A lysine on a loop of the co-chaperonin GroES is the most distinctive residue of this site, touched by both chains of the starting antibody Fv. The rest of the site mixes hydrophobic patches with charged side chains.

Target: MAAISINVSTVKPLGDRVFVKVSPAEEKTAGGILLPDNAKEKPQIGEVVQVGPGKRNDDGTYSPVEVKVGDKVLYSKYAGTDIKLGGDDYVLLTEKDILASVA

Starting design: VH: EVQLQQSGAELVKPGSSVKISCKTSGDSSTYLDMNWVKQSHGKSLEWIGNILPYFGITRYNQKFKGKATLTVDKSSSTAYIQLNSLTSEDSAVYYCAREVYFFSGSGRFAMAYWGQGTTLTVSS VL: DIVMTQSPASLSASVGDTVTITCRASEFINNRVTWYQQKQGGSPQLLVYAVSNLADAVPSRFSGSGSGTQFSLKINRLQPEDFGTYYCQHEGSDSEAFGGGTKLEIK

Here is the predicted structure of the unmutated complex.
Amino acid sequence: MAAISINVSTVKPLGDRVFVKVSPAEEKTAGGILLPDNAKEKPQIGEVVQVGPGKRNDDGTYSPVEVKVGDKVLYSKYAGTDIKLGGDDYVLLTEKDILASVA
Amino acid sequence: EVQLQQSGAELVKPGSSVKISCKTSGDSSTYLDMNWVKQSHGKSLEWIGNILPYFGITRYNQKFKGKATLTVDKSSSTAYIQLNSLTSEDSAVYYCAREVYFFSGSGRFAMAYWGQGTTLTVSS
Amino acid sequence: DIVMTQSPASLSASVGDTVTITCRASEFINNRVTWYQQKQGGSPQLLVYAVSNLADAVPSRFSGSGSGTQFSLKINRLQPEDFGTYYCQHEGSDSEAFGGGTKLEIK
């Protein structure tokens, strides 16, 4: 039978981590995202491909992440951990590394 | 392959403005920063600023705030720099340079594609 | 703002020589240091990124190294096509800093 490949859909981030594809498919949106001129973080665009269950609280409940699979996100350019799967580049971020999402 | 084509040389008078274009051909992306770099004759490279074309987000070297304005026309894959209130000190070669993402464990970007340069001469 | 100070400003060398160009940061920095080569009459071209990674088609006689405040570009067995000007660059969180350049000339 054919060899089994690791598929991005099988990656399950833990906690409040978000798995983001670094070079999303090109699209045009009606609105942009505006950052202050004095913003300290250089931004980067990616597409959310997997989300974790959220941050676990002391009482055992979860605070879910506010982004979902398919969202285009603006994140801190040098944040997270780079992961390569197949020919594509991904970054594993925490929610705080995400600056904005585009609807 | 990606190529950056800049508009031609400019000879202008002090006090005027100029707009230099940088058209991307080939596999262009609106998700990677377009940088602008100044090189005065016999001198080093100076970063002017960049623009993230997808969102139109700009960042400027403080030295060039008020001097330079960066814009992009996504439909034509063309980035622009406008330079205002020109003086002889603005005479230089101006480059556009587009970043590329390199996998290196923490994400790295470098200006991998450069335009041919546009010579600006400000002369009375 | 971070300042990158290159040395030497110019260097004369012969084909076959080994040369080292240094770049010193004004404070401790991360490893986002890039080297560019600019030949006479041309645009800068990417040579090394992230301190030590060679860009595509760059010969293995080039190598980058360093950390903290000190970074170096080494060229082994200098070839005729290697003469030109070399620039280091640090990509900071909010700005870019180029070194002053090192002009490498034929002796």

All structures and effects on binding described here are computed predictions, not measurements. Binder residues carry VH or VL and are numbered sequentially along each chain; residues without a chain label belong to GroES. Each mutant is built on, and compared with, the best design so far, the incumbent.

## Mutant 1

What does VH Phe55→Tyr/Tyr101→Arg/Ser106→Gln do? VH Phe55 rests on Ile33, Ile45, Leu74 and Val102. VH Tyr101 touches Val22 and Asp89 and hydrogen-bonds to Asp82, as does the VH Ser106 backbone.

The mutant comes out far ahead in the prediction and becomes the incumbent. VH Tyr55 keeps most of the hydrophobic contact and hydrogen-bonds to Glu27 and, backbone to backbone, Ile33. VH Arg101 forms a salt bridge with Asp82 and bonds to Tyr75, while VH Gln106 only grazes the target. The new polar pairings probably matter most, though none is tested alone.

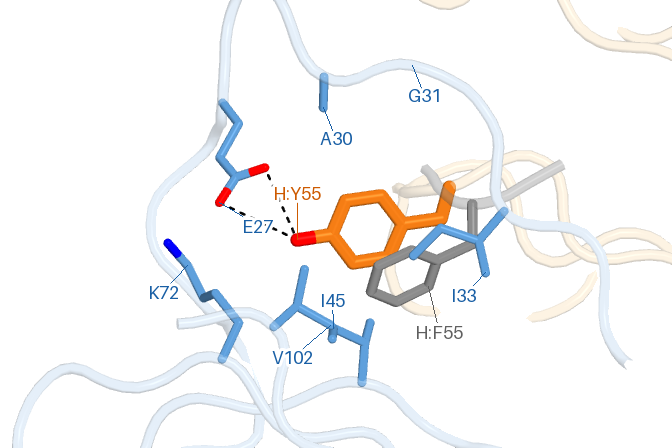
VH Phe55→Tyr, old side chain gray and new orange, with target residues including Glu27, Ile33 and Ile45 in blue. Only one of the repeated predictions is pictured each time, with dashes for its possible hydrogen bonds; the text goes by what most predictions agree on, which may be fewer bonds.

## Mutant 2

VH Tyr31 lies along Val22, Ser23 and Pro24, and VH Gly105 shares a backbone hydrogen bond with Asp82. How does VH Tyr31→Leu/Gly105→Tyr fare?

The predicted effect is strongly negative. The binder shifts, placing VH Leu31 against Glu27, Ala30, Gln44 and Ile45, and VH Tyr105 loses the backbone bond. That bond may depend on glycine's flexibility.

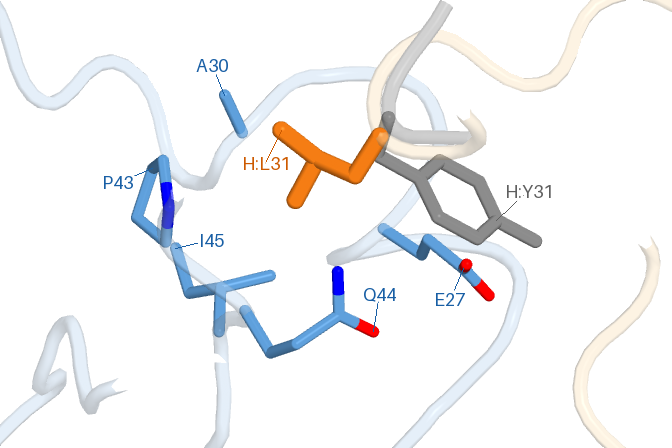
VH Tyr31→Leu near Glu27, Gln44 and Ile45, with the old binder overlaid on the new pose.

## Mutant 3

What follows from VH Leu52→Lys with VL Ser93→Pro/Asp94→Tyr? VH Leu52 touches Ile45, VL Ser93 bonds backbone to backbone with Lys42, and VL Asp94 brushes Lys40 and Lys42.

This is predicted to be very harmful, and no reliable complex emerges. Plausibly, lysine brings charge to a hydrophobic contact, while proline constrains the backbone beside Lys42.

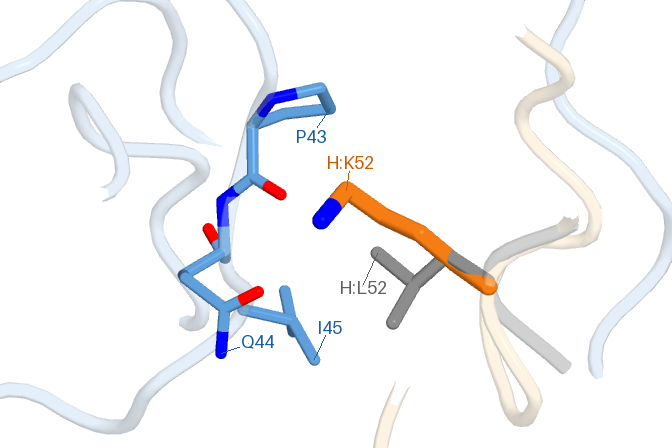
VH Leu52→Lys, overlaid on the earlier pose, beside Pro43, Gln44 and Ile45.

## Mutant 4

VH Gln106 skims Gly80 and Asp82, much as VL Asp94 skims Lys40 and Lys42. What happens with VH Gln106→Leu and VL Asp94→Gly?

The pair is expected to hurt badly. Both new residues remain marginal, so their own contacts do not explain the result. Elsewhere, VH Thr30 loses its bond to Glu26, and VH Tyr31 leaves Val22 and Ser23.

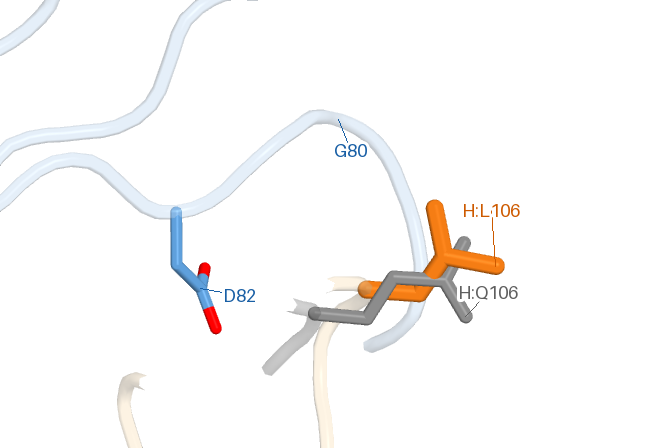
VH Gln106→Leu beside Gly80 and Asp82.

## Mutant 5

How does VH Leu52→Glu/Tyr55→Trp with VL Glu91→Ser compare? Both VH residues touch Ile45, VH Tyr55 also bonds to Glu27, and VL Glu91 bonds to Tyr78.

It falls far behind in the prediction, with no dependable placement. A carboxylate beside Ile45, an oversized ring or the loss of the Tyr78 bond could each be responsible.

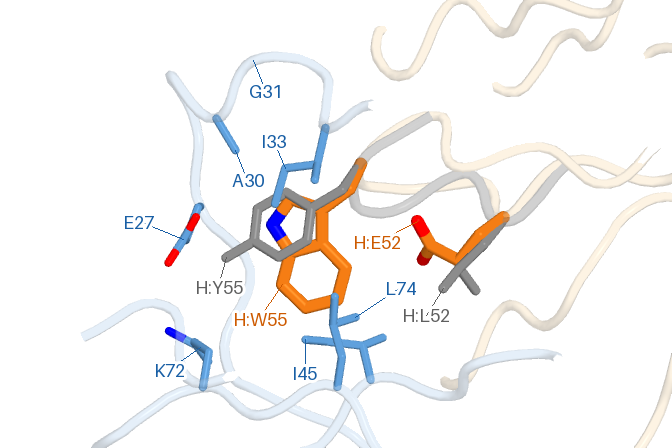
VH Leu52→Glu/Tyr55→Trp, overlaid on the earlier pose, near Glu27, Ile33 and Ile45.

## Mutant 6

VH Arg101 pairs with Asp82, VH Phe103 covers Val22, Asp82, Lys84 and Asp89, and VL Arg32 leans on Tyr78. What about VH Arg101→Tyr/Phe103→Tyr with VL Arg32→Ser?

The predicted effect is sharply negative, and the binding geometry is uncertain. Restoring tyrosine at VH 101 removes the charge facing Asp82, which may contribute, though the starting design managed without it.

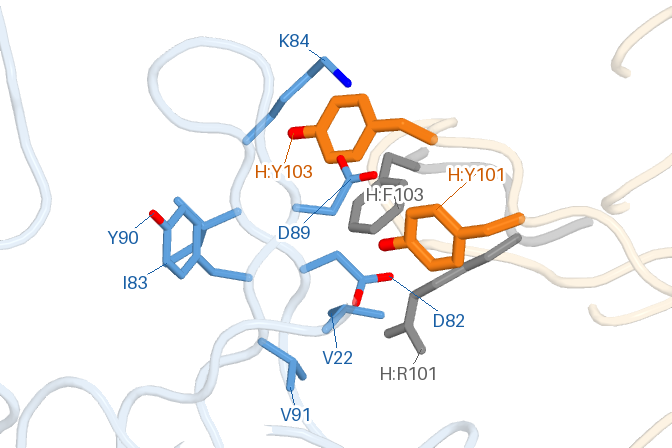
VH Arg101→Tyr/Phe103→Tyr with Val22, Asp82, Lys84 and Asp89.

## Mutant 7

What comes of VH Arg101→Lys/Gln106→Ser with VL Ser93→Tyr? The arginine links Tyr75 and Asp82, the glutamine grazes Gly80 and Asp82, and the serine's backbone bonds to Lys42.

These mutations are expected to hurt greatly, and the binder cannot be placed with confidence. Lysine keeps the charge but may not reproduce arginine's spread of hydrogen bonds; the bulky VL tyrosine is another suspect.

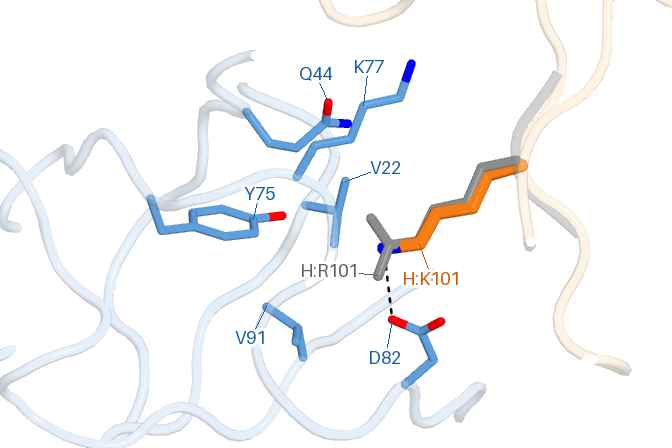
VH Arg101→Lys near Val22, Tyr75 and Asp82.

## Mutant 8

VH Ile57 sits on Ile33, Leu35 and Leu74, VH Arg59 bonds to the backbones of Ala39 and Glu41, and VL Ser93 to that of Lys42. Where does VH Ile57→Asn/Arg59→Met with VL Ser93→Ile land?

It comes out far behind in the prediction. VL Ile93 keeps the backbone bond, but VH Asn57 hardly reaches the hydrophobic patch, and VH Met59 touches the loop without bonding to it. The VH losses seem the likelier cause.

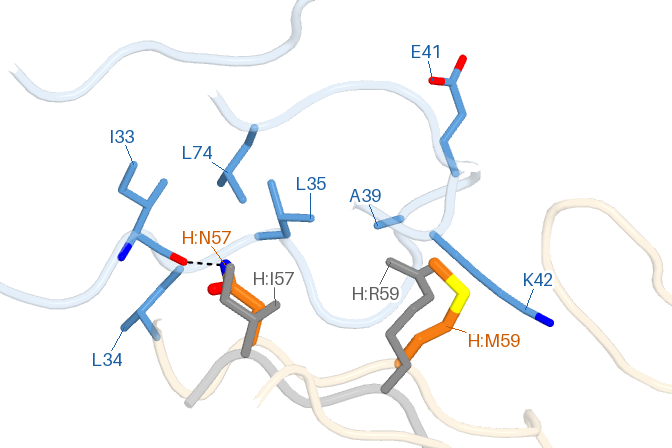
VH Ile57→Asn/Arg59→Met with Ile33, Leu35, Ala39 and Glu41.

## Mutant 9

What is the effect of VH Tyr54→Gly/Arg59→Asp? The tyrosine spans Pro24 through Glu27 and Ile45, bonding to the Ala25 backbone, and the arginine holds Ala39 and Glu41.

The change is predicted to be severely harmful. VH Gly54 only brushes Glu27, and VH Asp59 only Lys42. Presumably glycine leaves the ring's space empty, and aspartate cannot donate hydrogen bonds to backbone carbonyls.

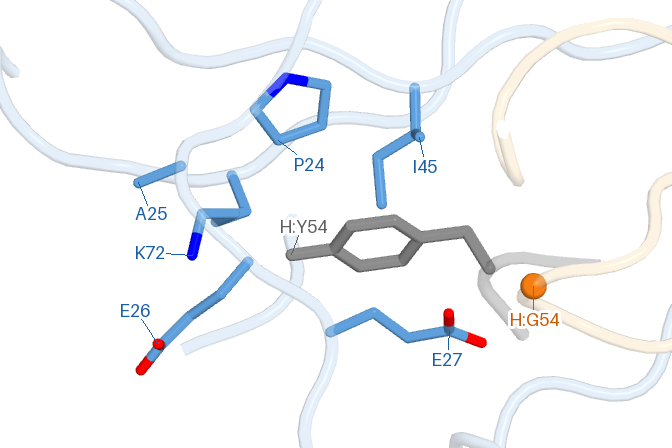
VH Tyr54→Gly beside Pro24, Ala25, Glu27 and Ile45.

## Mutant 10

VH Asp33 forms a salt bridge with Lys77, and VH Ile57 contacts Ile33, Leu35 and Leu74. How does VH Asp33→Tyr/Ile57→Ala do?

Its predicted effect is negative. VH Tyr33 gives up the bridge for contact with Lys42 and a bond to the Pro43 backbone, while VH Ala57 reaches only Leu35. The new contacts may partly offset the losses.

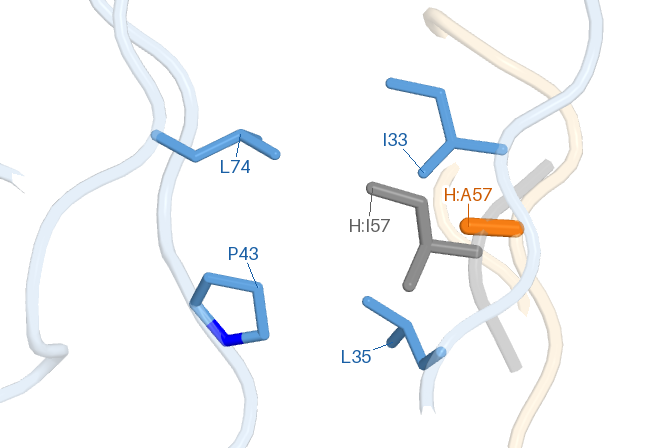
VH Ile57→Ala with Ile33, Leu35, Pro43 and Leu74.

## Mutant 11

What does VH Tyr54→Leu/Ile57→Ser/Ser104→Trp bring? VH Tyr54 lines Pro24 through Glu27, VH Ile57 covers the Leu35 patch, and the VH Ser104 backbone bonds to Asp82.

It is expected to hurt considerably, and gives no trustworthy arrangement. Removing both an aromatic ring and a hydrophobic contact probably weakens the interface, and tryptophan may add crowding.

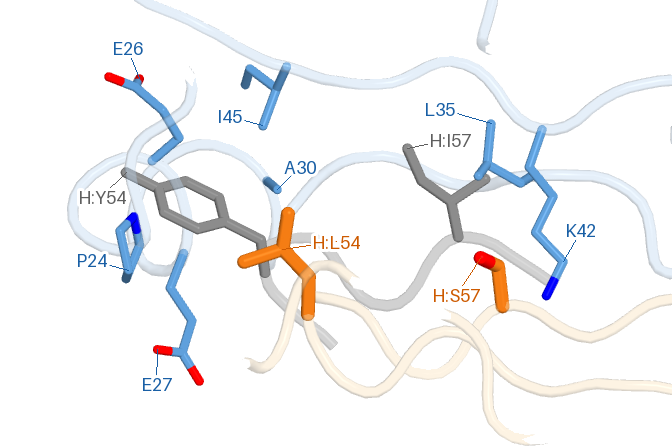
VH Tyr54→Leu/Ile57→Ser near Pro24, Glu27, Leu35 and Ile45.

## Mutant 12

VH Tyr55 bonds to Glu27 amid Ile33, Ile45 and Val102, VH Arg59 holds Ala39 and Glu41, and VL Arg32 touches Tyr78. What about VH Tyr55→Arg/Arg59→Met with VL Arg32→Val?

This mutant comes out behind in the prediction. VH Arg55 gains a salt bridge with Glu27 but leaves Ile45 and Val102, VH Met59 lacks the backbone bonds, and VL Val32 makes no lasting contact. The added charge pair apparently cannot repay those losses.

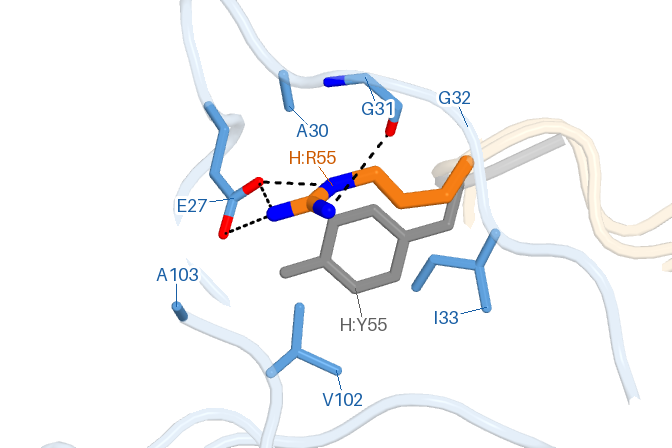
VH Tyr55→Arg with Glu27, Gly31, Ile33 and Val102.

## Mutant 13

What happens with VH Gly56→Met and VL Ser95→Asp? The glycine has no consistent target contact, and the serine lightly touches Lys42.

The pair is predicted to be harmless but no real gain, so the incumbent stays. VH Met56 lies on Gly31 and Gly32, and the VL Asp95 backbone bonds to Lys42. These gains may be too small to count, or offset by VH Tyr54 leaving Glu26.

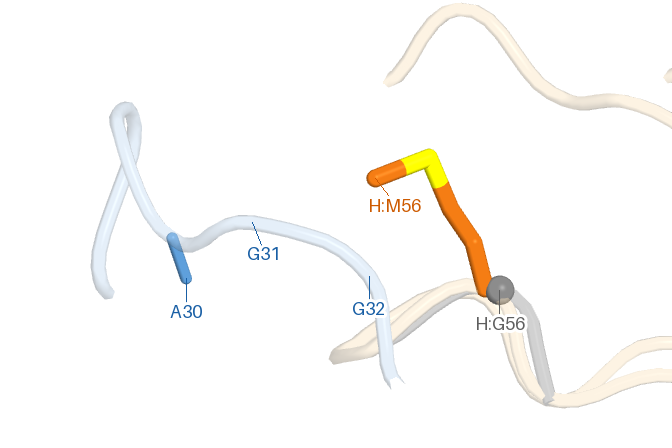
VH Gly56→Met beside Ala30, Gly31 and Gly32.

## Mutant 14

VH Gly56 still lacks a steady partner, and VL Asp94 grazes Lys40 and Lys42. How does VH Gly56→Tyr with VL Asp94→Phe fare?

The predicted effect is positive, making this the new incumbent. VH Tyr56 covers Gly31 and Gly32, VL Phe94 lies along Asn38, Ala39 and Lys40, and VH Lys65 gains a salt bridge with Asp37. Methionine reached the same glycines in a neutral mutant, so the phenylalanine may matter more, but neither mutation is isolated.

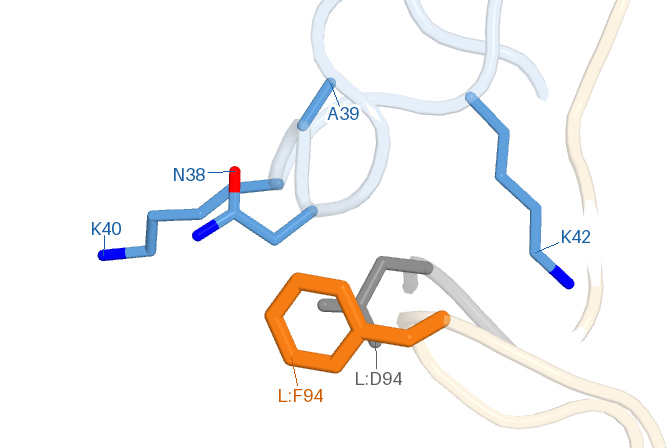
VL Asp94→Phe with Asn38, Ala39, Lys40 and Lys42.

## Mutant 15

What does VH Arg101→Asp/Gly105→Ala do? Both old residues engage Asp82, the arginine by a salt bridge and the glycine through its backbone.

It is predicted to be highly harmful. The binder moves, VH Asp101 bonds to the Ala25 backbone instead, and VH Ala105 loses its hydrogen bond. Repulsion between the new aspartate and Asp82 is a likely contributor.

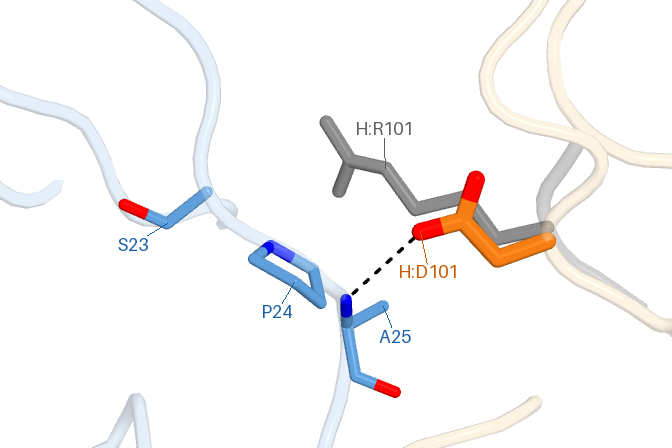
VH Arg101→Asp near Ser23, Pro24 and Ala25, with the old binder overlaid on the new pose.

## Mutant 16

VH Tyr31 covers Val22 through Pro24, and the VL Gly92 backbone bonds to Lys42. What follows from VH Tyr31→Ser with VL Gly92→Asp?

The prediction puts it far behind. VL Asp92 keeps its bond, but VH Ser31 offers just a hydrogen bond to Ser23, and VH Tyr54 loses much of its contact. Together with the leucine mutant, this suggests that the VH Tyr31 ring helps seat its neighbors.

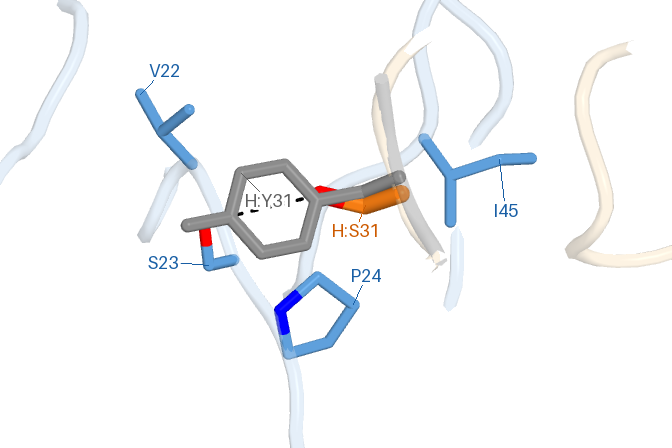
VH Tyr31→Ser beside Val22, Ser23 and Pro24.

## Mutant 17

How does VH Ile57→Trp/Phe103→Trp compare? The isoleucine now touches Ile33, Leu35 and Pro43, and the phenylalanine Val22, Asp82, Lys84 and Asp89.

The predicted effect is strongly negative. Both tryptophans make ample contact and add hydrogen bonds, to the Ile33 backbone and Asp89 respectively. However, VH Tyr54 loses Ala25 and Glu27, and VH Tyr55 its Glu27 bond, so the larger rings may displace more valuable contacts.

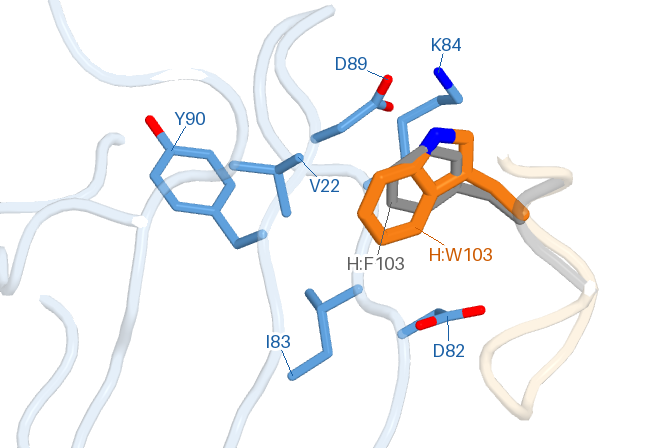
VH Phe103→Trp with Val22, Asp82, Asp89 and Tyr90.

## Mutant 18

VH Tyr55 links Glu27 with the Ile33 and Ile45 patch, and VH Phe103 rests against Val22 and Lys84. What comes of VH Tyr55→His/Phe103→Tyr?

It is expected to hurt a great deal, and no convincing complex is modelled. Histidine may be too short and polar for the role. VH Tyr103 also appeared in mutant 6, so its hydroxyl could share the blame.

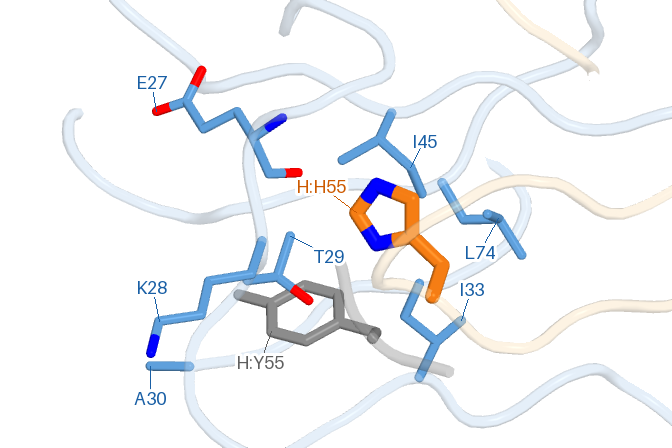
VH Tyr55→His near Glu27, Ile33 and Ile45.

## What the predictions favor

The best design is mutant 14, carrying VH Phe55→Tyr/Gly56→Tyr/Tyr101→Arg/Ser106→Gln and VL Asp94→Phe. It comes out far ahead of the start in the prediction, with a confidently modelled interface.

Final design: VH: EVQLQQSGAELVKPGSSVKISCKTSGDSSTYLDMNWVKQSHGKSLEWIGNILPYYYITRYNQKFKGKATLTVDKSSSTAYIQLNSLTSEDSAVYYCAREVRFFSGQGRFAMAYWGQGTTLTVSS VL: DIVMTQSPASLSASVGDTVTITCRASEFINNRVTWYQQKQGGSPQLLVYAVSNLADAVPSRFSGSGSGTQFSLKINRLQPEDFGTYYCQHEGSFSEAFGGGTKLEIK

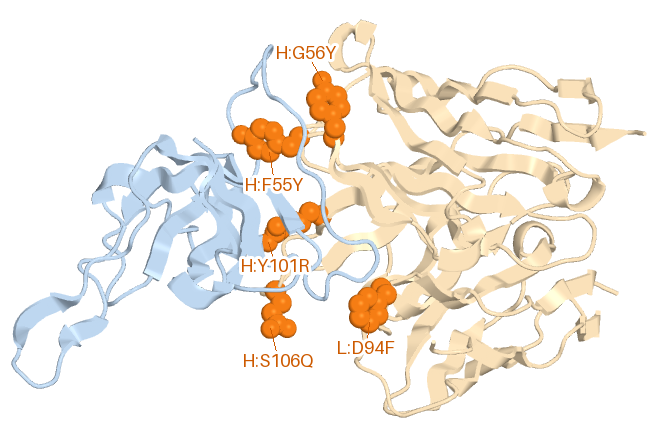
The final complex, with GroES pale blue, the binder pale orange and side chains changed from the start as orange spheres.

Because mutations always came in groups, preferences at single positions are inferences. The predictions favor tyrosines at VH 31, 54 and 55, covering Val22 through Glu27 and the Ile45 patch, and medium aliphatic side chains at VH 52 and 57. Aromatic rings at VH 56 and VL 94 appear to extend the interface usefully along the target's loop.

Around Asp82, they favor arginine at VH 101, phenylalanine at VH 103 and glycine at VH 105. The best design also keeps VH Arg59, and sets acids against lysines: VH Asp33 and VH Glu99 at Lys77, and VL Glu96 at Lys42.

The predictions disfavor charged or small polar residues on the hydrophobic patches, an acid facing Asp82, removal of the tyrosine rings, and tryptophan where a smaller side chain already fits.